# Designing a nanobody against a bacterial helix-turn-helix domain protein

Target, a bacterial helix-turn-helix domain protein: MTAPNEKDIRKKFGERLRYLRGIYKLSQEDLAHLCDLDRSYIGGVERGERNVSLLNIKKIADALSISPREFFDE

Starting nanobody, numbered sequentially along the chain: QVQLVESGGGLVQAGGSLRLSCVVSGSNLDNNFLGWYRQAPGKQRELVAAINPPGKTAYVDSVKGRFTISKDNAKKTVYLQMNSLKPEDTADYFCNLIRGGPGPIIVWGQGTQVTVSS

This is the structural model for those sequences.
């Protein structure tokens, strides 16, 4: 694993989110609904195409009943 | 330690109803992702319904309008009301609790069998 840069950070976050969503066996649409966010937003975040906001990180963490740190831990 | 015990499964004719219960010990319900999953023979376990800490719910498309997840925090019990049952709903049904922290804790019950005859 290389050290992250801005694009690496977005990509790593998206990969982690996809992994966590897979543990819950949720579709992107299911996760978006549970977070009160758009499916296209979740899809873009998972692909590393969006700079996810702090508030949306918290919304996703709350929806999954996890600490936000889970998005940044290996 | 957190434990989940499912009950309420059984044999039912198509079109019938069942209510599954999942009693949670060792935790409250309020801050946890709670779900019902099912696994038919030879298939992978799939989400059926979920309710999260904000109180939002999600359902797999095949059960929308027929199944309802709910919880009773005082009884520490999660429910799945299953109406208009179809043979395709035949599976082992598992309750699940996921709690955040350093490394999320994932707890499964032992399951309860639902068999829907035509």
């Amino acid at each position: 694993m290389t050290a992250p840069n801005e694009k690496d950070i977005r990509k790593k976050f998206g990969e982690r989110l996809r992994y966590l969503r897979g543990i819950y066996k949720l579709s992107q649409e299911d996760l978006a609904h549970l977070c009160d966010l758009d499916r296209s937003y979740i899809g873009g975040v998972e692909r590393g195409e969006r700079n996810v906001s702090l508030l949306n990180i918290k919304k996703i963490a709350d929806a999954l009943s996890i600490s936000p740190r889970e998005f940044f831990d290996e | 330690q957190v434990q989940l015990v499912e009950s309420g499964g059984g044999l039912v004719q198509a079109g019938g109803s069942l209510r599954l219960s999942c009693v949670v010990s060792g935790s409250n319900l309020d801050n946890n992702f709670l779900g019902w999953y099912r696994q038919a023979p030879g298939k992978q376990r799939e989400l059926v319904a979920a309710i999260n800490p904000p109180g939002k719910t999600a359902y797999v498309d095949s059960v929308k309008g027929r199944f309802t997840i709910s919880k009773d925090n005082a009884k520490k019990t999660v429910y799945l009301q299953m109406n208009s049952l179809k043979p395709e709903d035949t599976a082992d049904y598992f309750c699940n609790l996921i709690r955040g922290g350093p490394g999320p804790i994932i707890v499964w019950g032992q399951g309860t069998q639902v068999t829907v005859s035509s």

Every structure and binding outcome described here was computed rather than measured.

## Step 1: Y59K/I98L

With Y59K/I98L in the nanobody, predicted binding was weaker than for the starting sequence. In CDR3, leucine kept I98's contact with target Y24 but lost its main-chain hydrogen bond to target S65, as did nanobody F33. In CDR2, Y59 had grazed target D30, whereas lysine found no lasting partner. Either replacement could have been responsible.

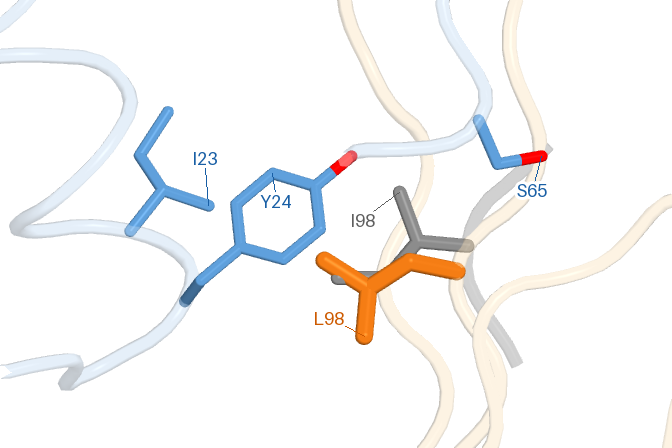
I98L near target I23, Y24 and S65, with the old side chain gray, the new one orange and target residues blue. Dashes in these pictures mark polar contacts in a single prediction; a bond that most other predictions lack is treated as absent in the text.

## Step 2: P53H/K56M

P53H/K56M was predicted to destabilize the complex. In CDR2, H53 gained a main-chain hydrogen bond to target S65, but methionine gave up K56's salt bridge with target D36 and most of its contact with target L34. Nanobody T57, I98 and G100 also lost hydrogen bonds, suggesting a disturbance beyond the replaced residues.

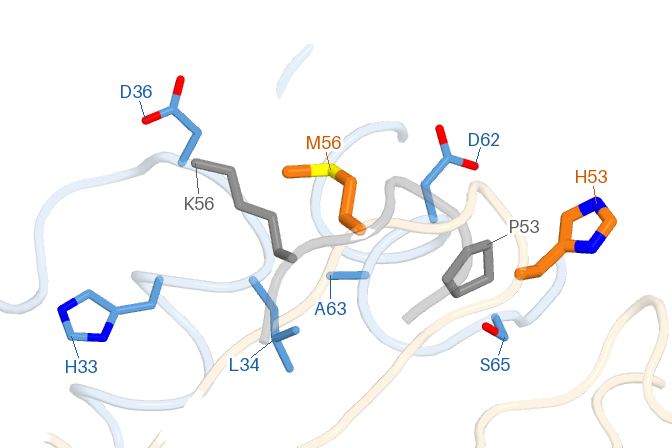
P53H/K56M with target H33, L34, D36, D62, A63 and S65.

## Step 3: N32A/P54I/G100S

Predicted affinity rose sharply with N32A/P54I/G100S, which became the parent sequence. In CDR3, S100 kept glycine's backbone pairing with target S65 and added hydrogen bonds from its hydroxyl to the main chain of target S65 and S67. A small polar side chain is well suited to such exposed loop backbone.

In CDR1, A32 only brushed target S65, as asparagine had. In CDR2, I54 gave up proline's packing against target D62 and A63. Serine offered the clearest explanation, although the three replacements were not separated.

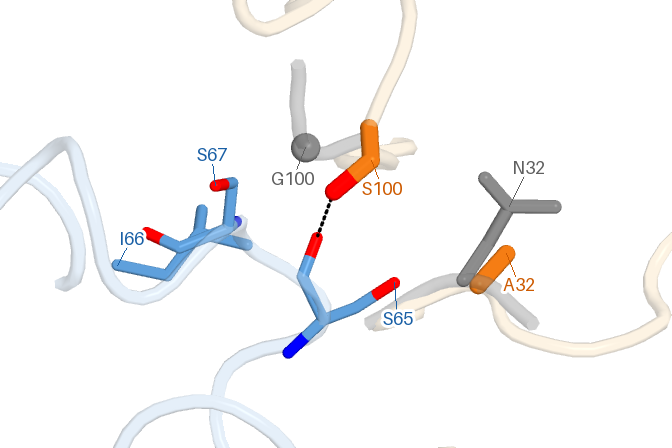
G100S and N32A beside target S65, I66 and S67.

## Step 4: F33E/N52H/G103R

F33E/N52H/G103R was predicted to be very harmful, and the complex could not be placed reliably. In the parent, F33 of CDR1 lay against a hydrophobic patch formed by target Y24, L26, L34 and L64, where a carboxylate would probably be costly to bury. N52 of CDR2 had bonded to the backbone of target L34 and A63, a geometry histidine might not reproduce. R103 also brought a positive charge where glycine had skimmed target R69.

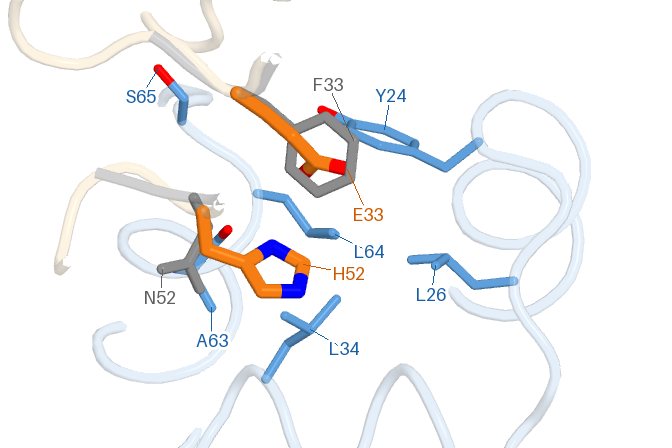
F33E/N52H laid onto the parent's pose, with target Y24, L26, L34, A63, L64 and S65.

## Step 5: F33I/I54E

Predicted affinity fell steeply with F33I/I54E, again without a trustworthy binding geometry. Isoleucine is hydrophobic, but may lack the reach and flat face with which F33 covered the target's patch. Glutamate added a charge where I54 had lightly touched target L34, so the loss could not be assigned to position 33 alone.

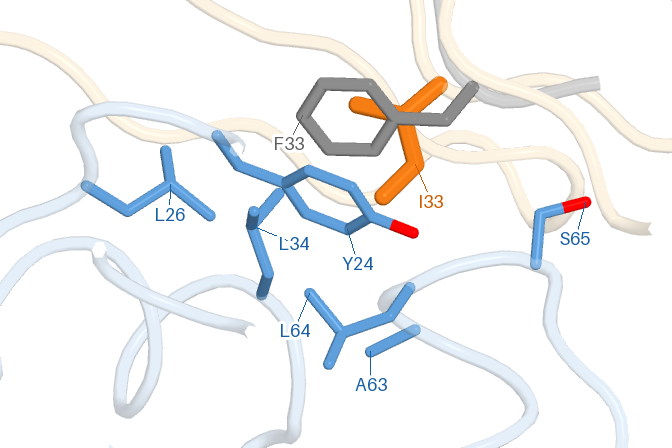
F33I amid target Y24, L26, L34, A63, L64 and S65.

## Step 6: A32Y/S100D/G101E

A32Y/S100D/G101E left predicted affinity about unchanged, and the parent was kept. D100 retained a hydrogen bond to the backbone of target S67 and formed a salt bridge with target R69. However, it lost serine's bonds to target S65 and sat near the like charge of target E70, so gains and costs may have cancelled. Y32 remained peripheral, and E101 had no steady partner.

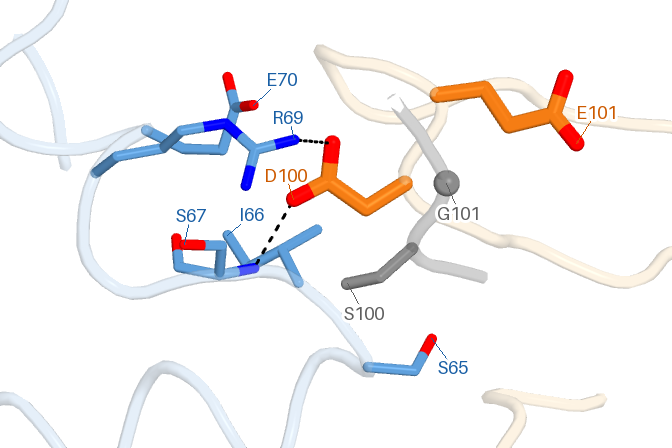
S100D/G101E along target S65, I66, S67, R69 and E70.

## Step 7: N31I/A58N

Predicted binding was much weaker with N31I/A58N, and no dependable pose emerged. In the parent, the main chain of N31 in CDR1 bonded to target S65, while A58 in CDR2 nestled against target D30 and L34. A polar amide may fit poorly against that leucine, or a β-branched residue at 31 may have altered the loop.

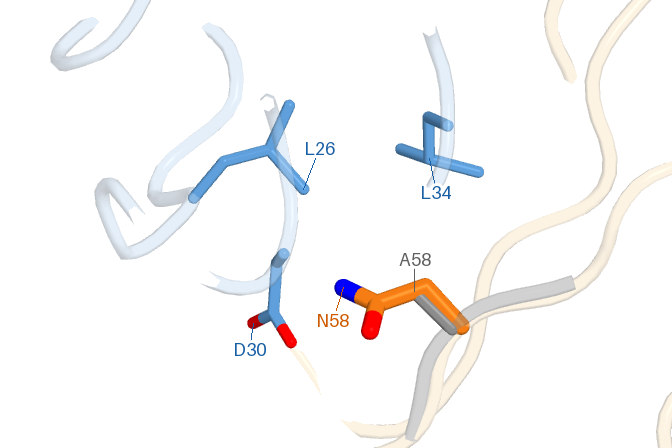
A58N laid onto the parent's pose, beside target L26, D30 and L34.

## Step 8: L29I/N31L/P53S

L29I/N31L/P53S was predicted to be harmless but brought no gain over the parent. S53 hydrogen-bonded to target S65 through both backbone and side chain, where proline had only rested against it. Against that, L31 lost its bond to the same serine, and nanobody F33 and N52 drew away from target L34. Position 29 had no consistent target contact with either residue.

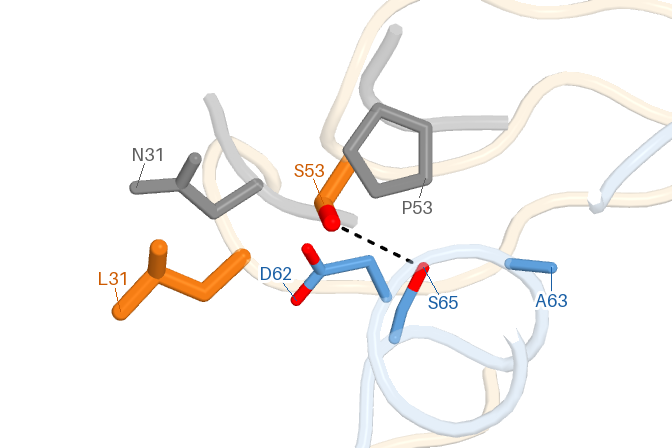
P53S and N31L near target D62, A63 and S65.

## Step 9: F33H/G101N

F33H/G101N was predicted to destabilize the complex severely, leaving its arrangement uncertain. Histidine kept a ring at 33, but a smaller, more polar one, presumably a poor match for the target's leucines. G101 had made only glancing contact with target R69, which made position 33 the likelier cause.

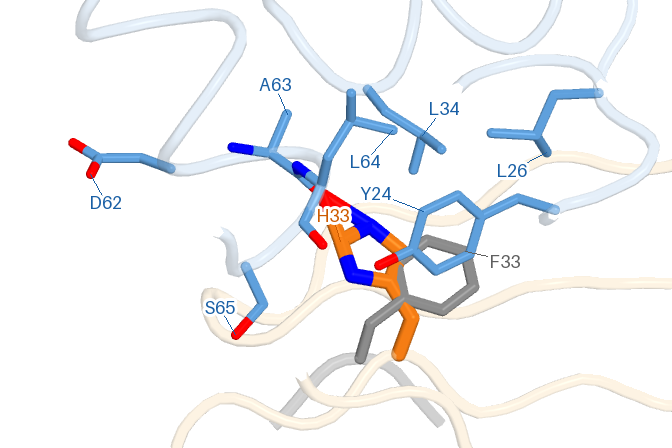
F33H with target Y24, L26, L34, D62, A63, L64 and S65.

## Step 10: N31V/A32L/R99L

Predicted affinity decreased greatly with N31V/A32L/R99L. The local changes were modest: V31 kept the main-chain bond to target S65, L32 still just touched that residue, and L99 lost arginine's slight contact with it. Elsewhere, nanobody S100 lost its bonds to target S65, and framework Y37 stopped packing against target Y24. The damage therefore seemed indirect, perhaps through shifted loops.

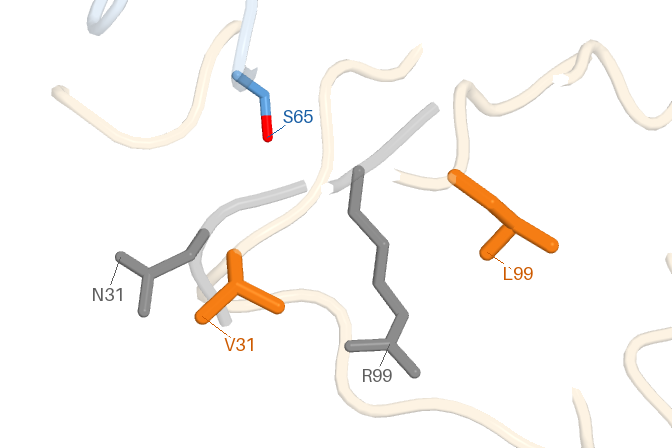
R99L and N31V around target S65.

## Step 11: F33M/P53R

With F33M/P53R, predicted binding was far weaker. Methionine reached target Y24 and L64 but not L26 or L34, and nanobody N52 also lost its hold on target L34. R53 gained a salt bridge with target D62 and hydrogen bonds to target S65 and I66. These polar additions apparently could not make up for the poorer packing.

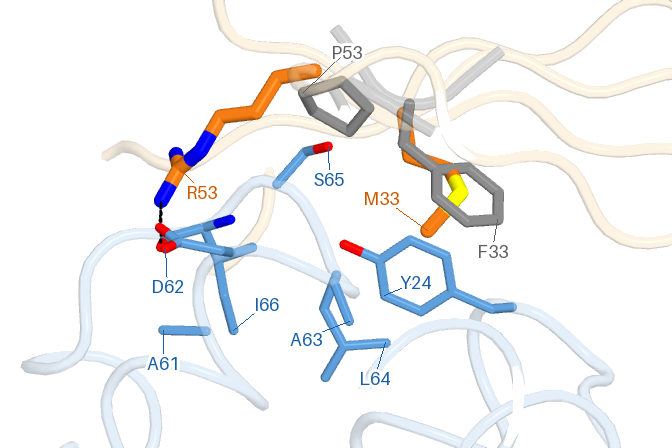
F33M/P53R with target Y24 and the stretch from A61 to I66.

## Step 12: T57S/Y59S/G101L

Predicted affinity fell with T57S/Y59S/G101L. In CDR2, S57 preserved the main-chain bond to target H33, and S59 grazed target D30 as tyrosine had. L101 found no partner, while nearby S100 lost its hydroxyl bond to target S65 and P104 left target E70. This hinted at a disturbed CDR3.

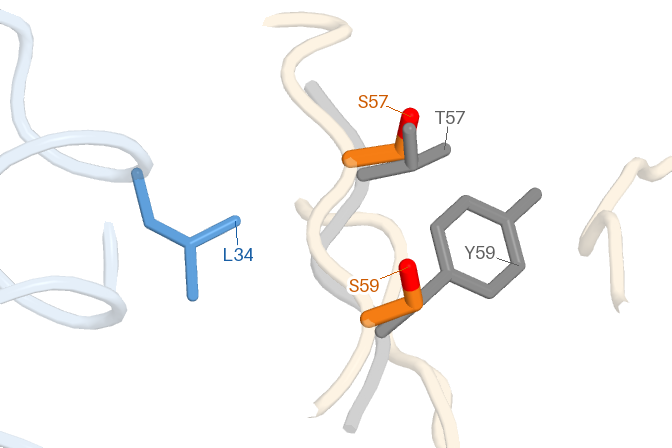
T57S/Y59S near target L34.

## Step 13: P53S/P104L

P53S/P104L was predicted to stabilize the complex and became the new parent sequence. S53 kept proline's packing against target S65 and added backbone and side-chain hydrogen bonds, which proline cannot donate. In CDR3, L104 lay against target E70 as proline had, and S100 gained a hydrogen bond to that glutamate.

Nanobody I54 now met target D62, and K56 bonded to the backbone of target H33, although F33 and N52 lost interactions with target L34. P53S had brought no net gain in step 8, so either L104 contributed here or the other replacements there had masked a benefit.

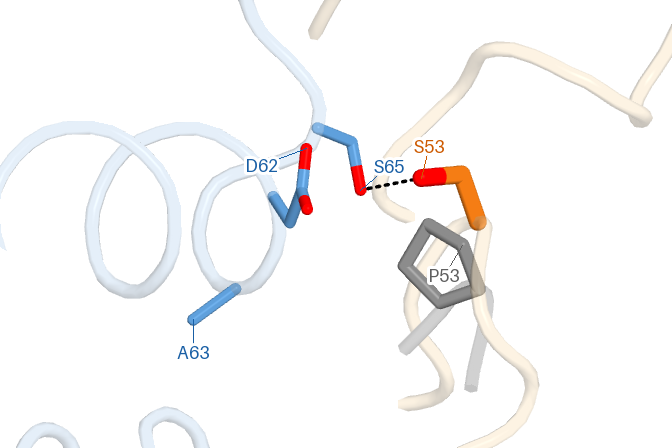
P53S beside target D62, A63 and S65.

## Step 14: A58M/G101N

A58M/G101N made little difference to predicted binding, so the parent stayed. Methionine extended alanine's contact with target L34 to L26 and D30, but nanobody F33 lost target L26 and L64, as though the two side chains competed for the patch. N101 lost the main-chain bond that glycine now made to target R69. Its tolerance here further implicated F33H in step 9.

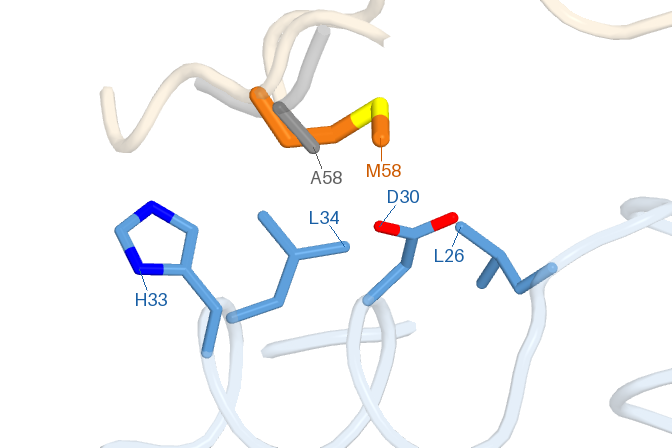
A58M against target L26, D30, H33 and L34.

## Step 15: N52Y/T57I/G101F

Predicted affinity dropped steeply with N52Y/T57I/G101F, and no reliable complex was obtained. The parent's N52 had packed against target A63 and bonded to its backbone, in a space that tyrosine might overfill. T57 and G101 had made main-chain bonds to target H33 and R69, respectively, which bulkier residues might have displaced.

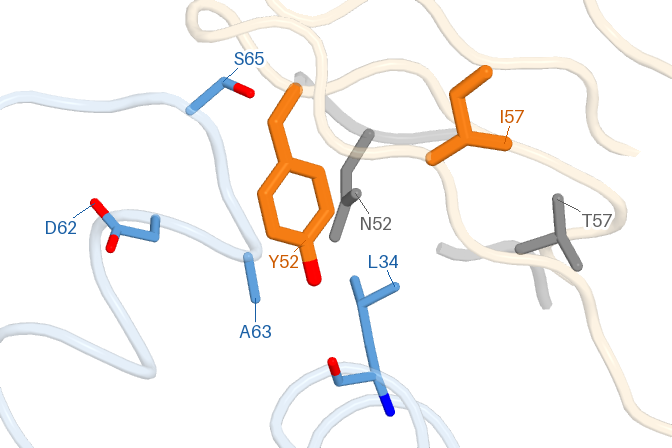
N52Y/T57I with target L34, D62, A63 and S65.

## Step 16: F33Y/T57N/G101E

F33Y/T57N/G101E was predicted to be strongly harmful. Tyrosine kept target Y24 and gained a main-chain bond to target S65, but lost target L26 and L64, possibly because its hydroxyl resisted burial. N57 preserved the bond to target H33, while E101 lost the one to target R69. G101E had been tolerated in step 6, in a different background, which pointed tentatively to the other two replacements.

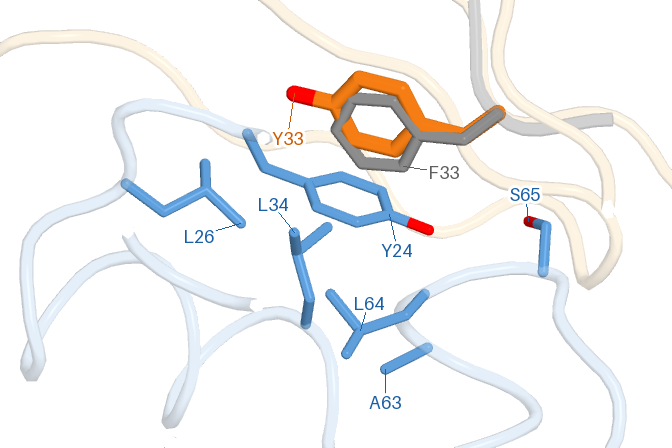
F33Y amid target Y24, L26, L34, A63, L64 and S65.

## Step 17: T57S/Y59I/L104I

Predicted affinity held roughly steady with T57S/Y59I/L104I, and the parent was retained. S57 still bonded to target H33, and I104 rested against target E70 as leucine had. I59 lost only a faint contact with target D30. This suggested that T57S had not driven the decline in step 12.

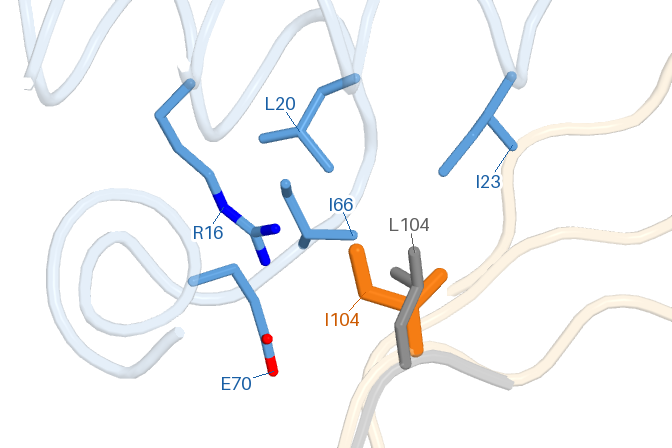
L104I near target R16, L20, I23, I66 and E70.

## What this target wants from a binder

The best design came from step 13 and carried N32A/P53S/P54I/G100S/P104L, with predicted binding far stronger than at the start and a confidently modelled interface.

Final nanobody: QVQLVESGGGLVQAGGSLRLSCVVSGSNLDNAFLGWYRQAPGKQRELVAAINSIGKTAYVDSVKGRFTISKDNAKKTVYLQMNSLKPEDTADYFCNLIRSGPGLIIVWGQGTQVTVSS

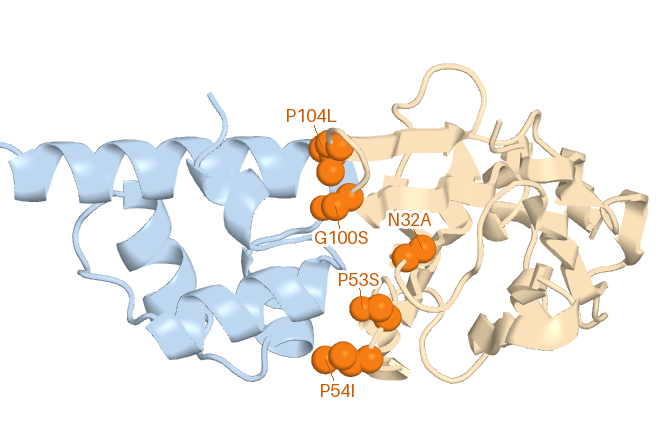
The final complex, with the target pale blue, the nanobody pale orange and side chains that differ from the start as orange spheres.

The predictions favored phenylalanine at nanobody position 33, covering target Y24, L26 and L64. Every variant that replaced it fared much worse, although each carried other changes. Around it, nanobody Y37 and I98 met target Y24, I106 met target I23, and A58 and K56 met target L34.

Along target A63 to E70, the predictions favored compact hydrogen-bonding residues in the nanobody: asparagine at 52 and serine at 53 and 100. Leucine and isoleucine served about equally at 104, and no variant replacing G101 improved on its parent.

The modelled results argued against polar residues on the hydrophobic patch, rings at 52 and bulky residues at 53. They also gave no support to trading existing packing or backbone hydrogen bonds for a new salt bridge.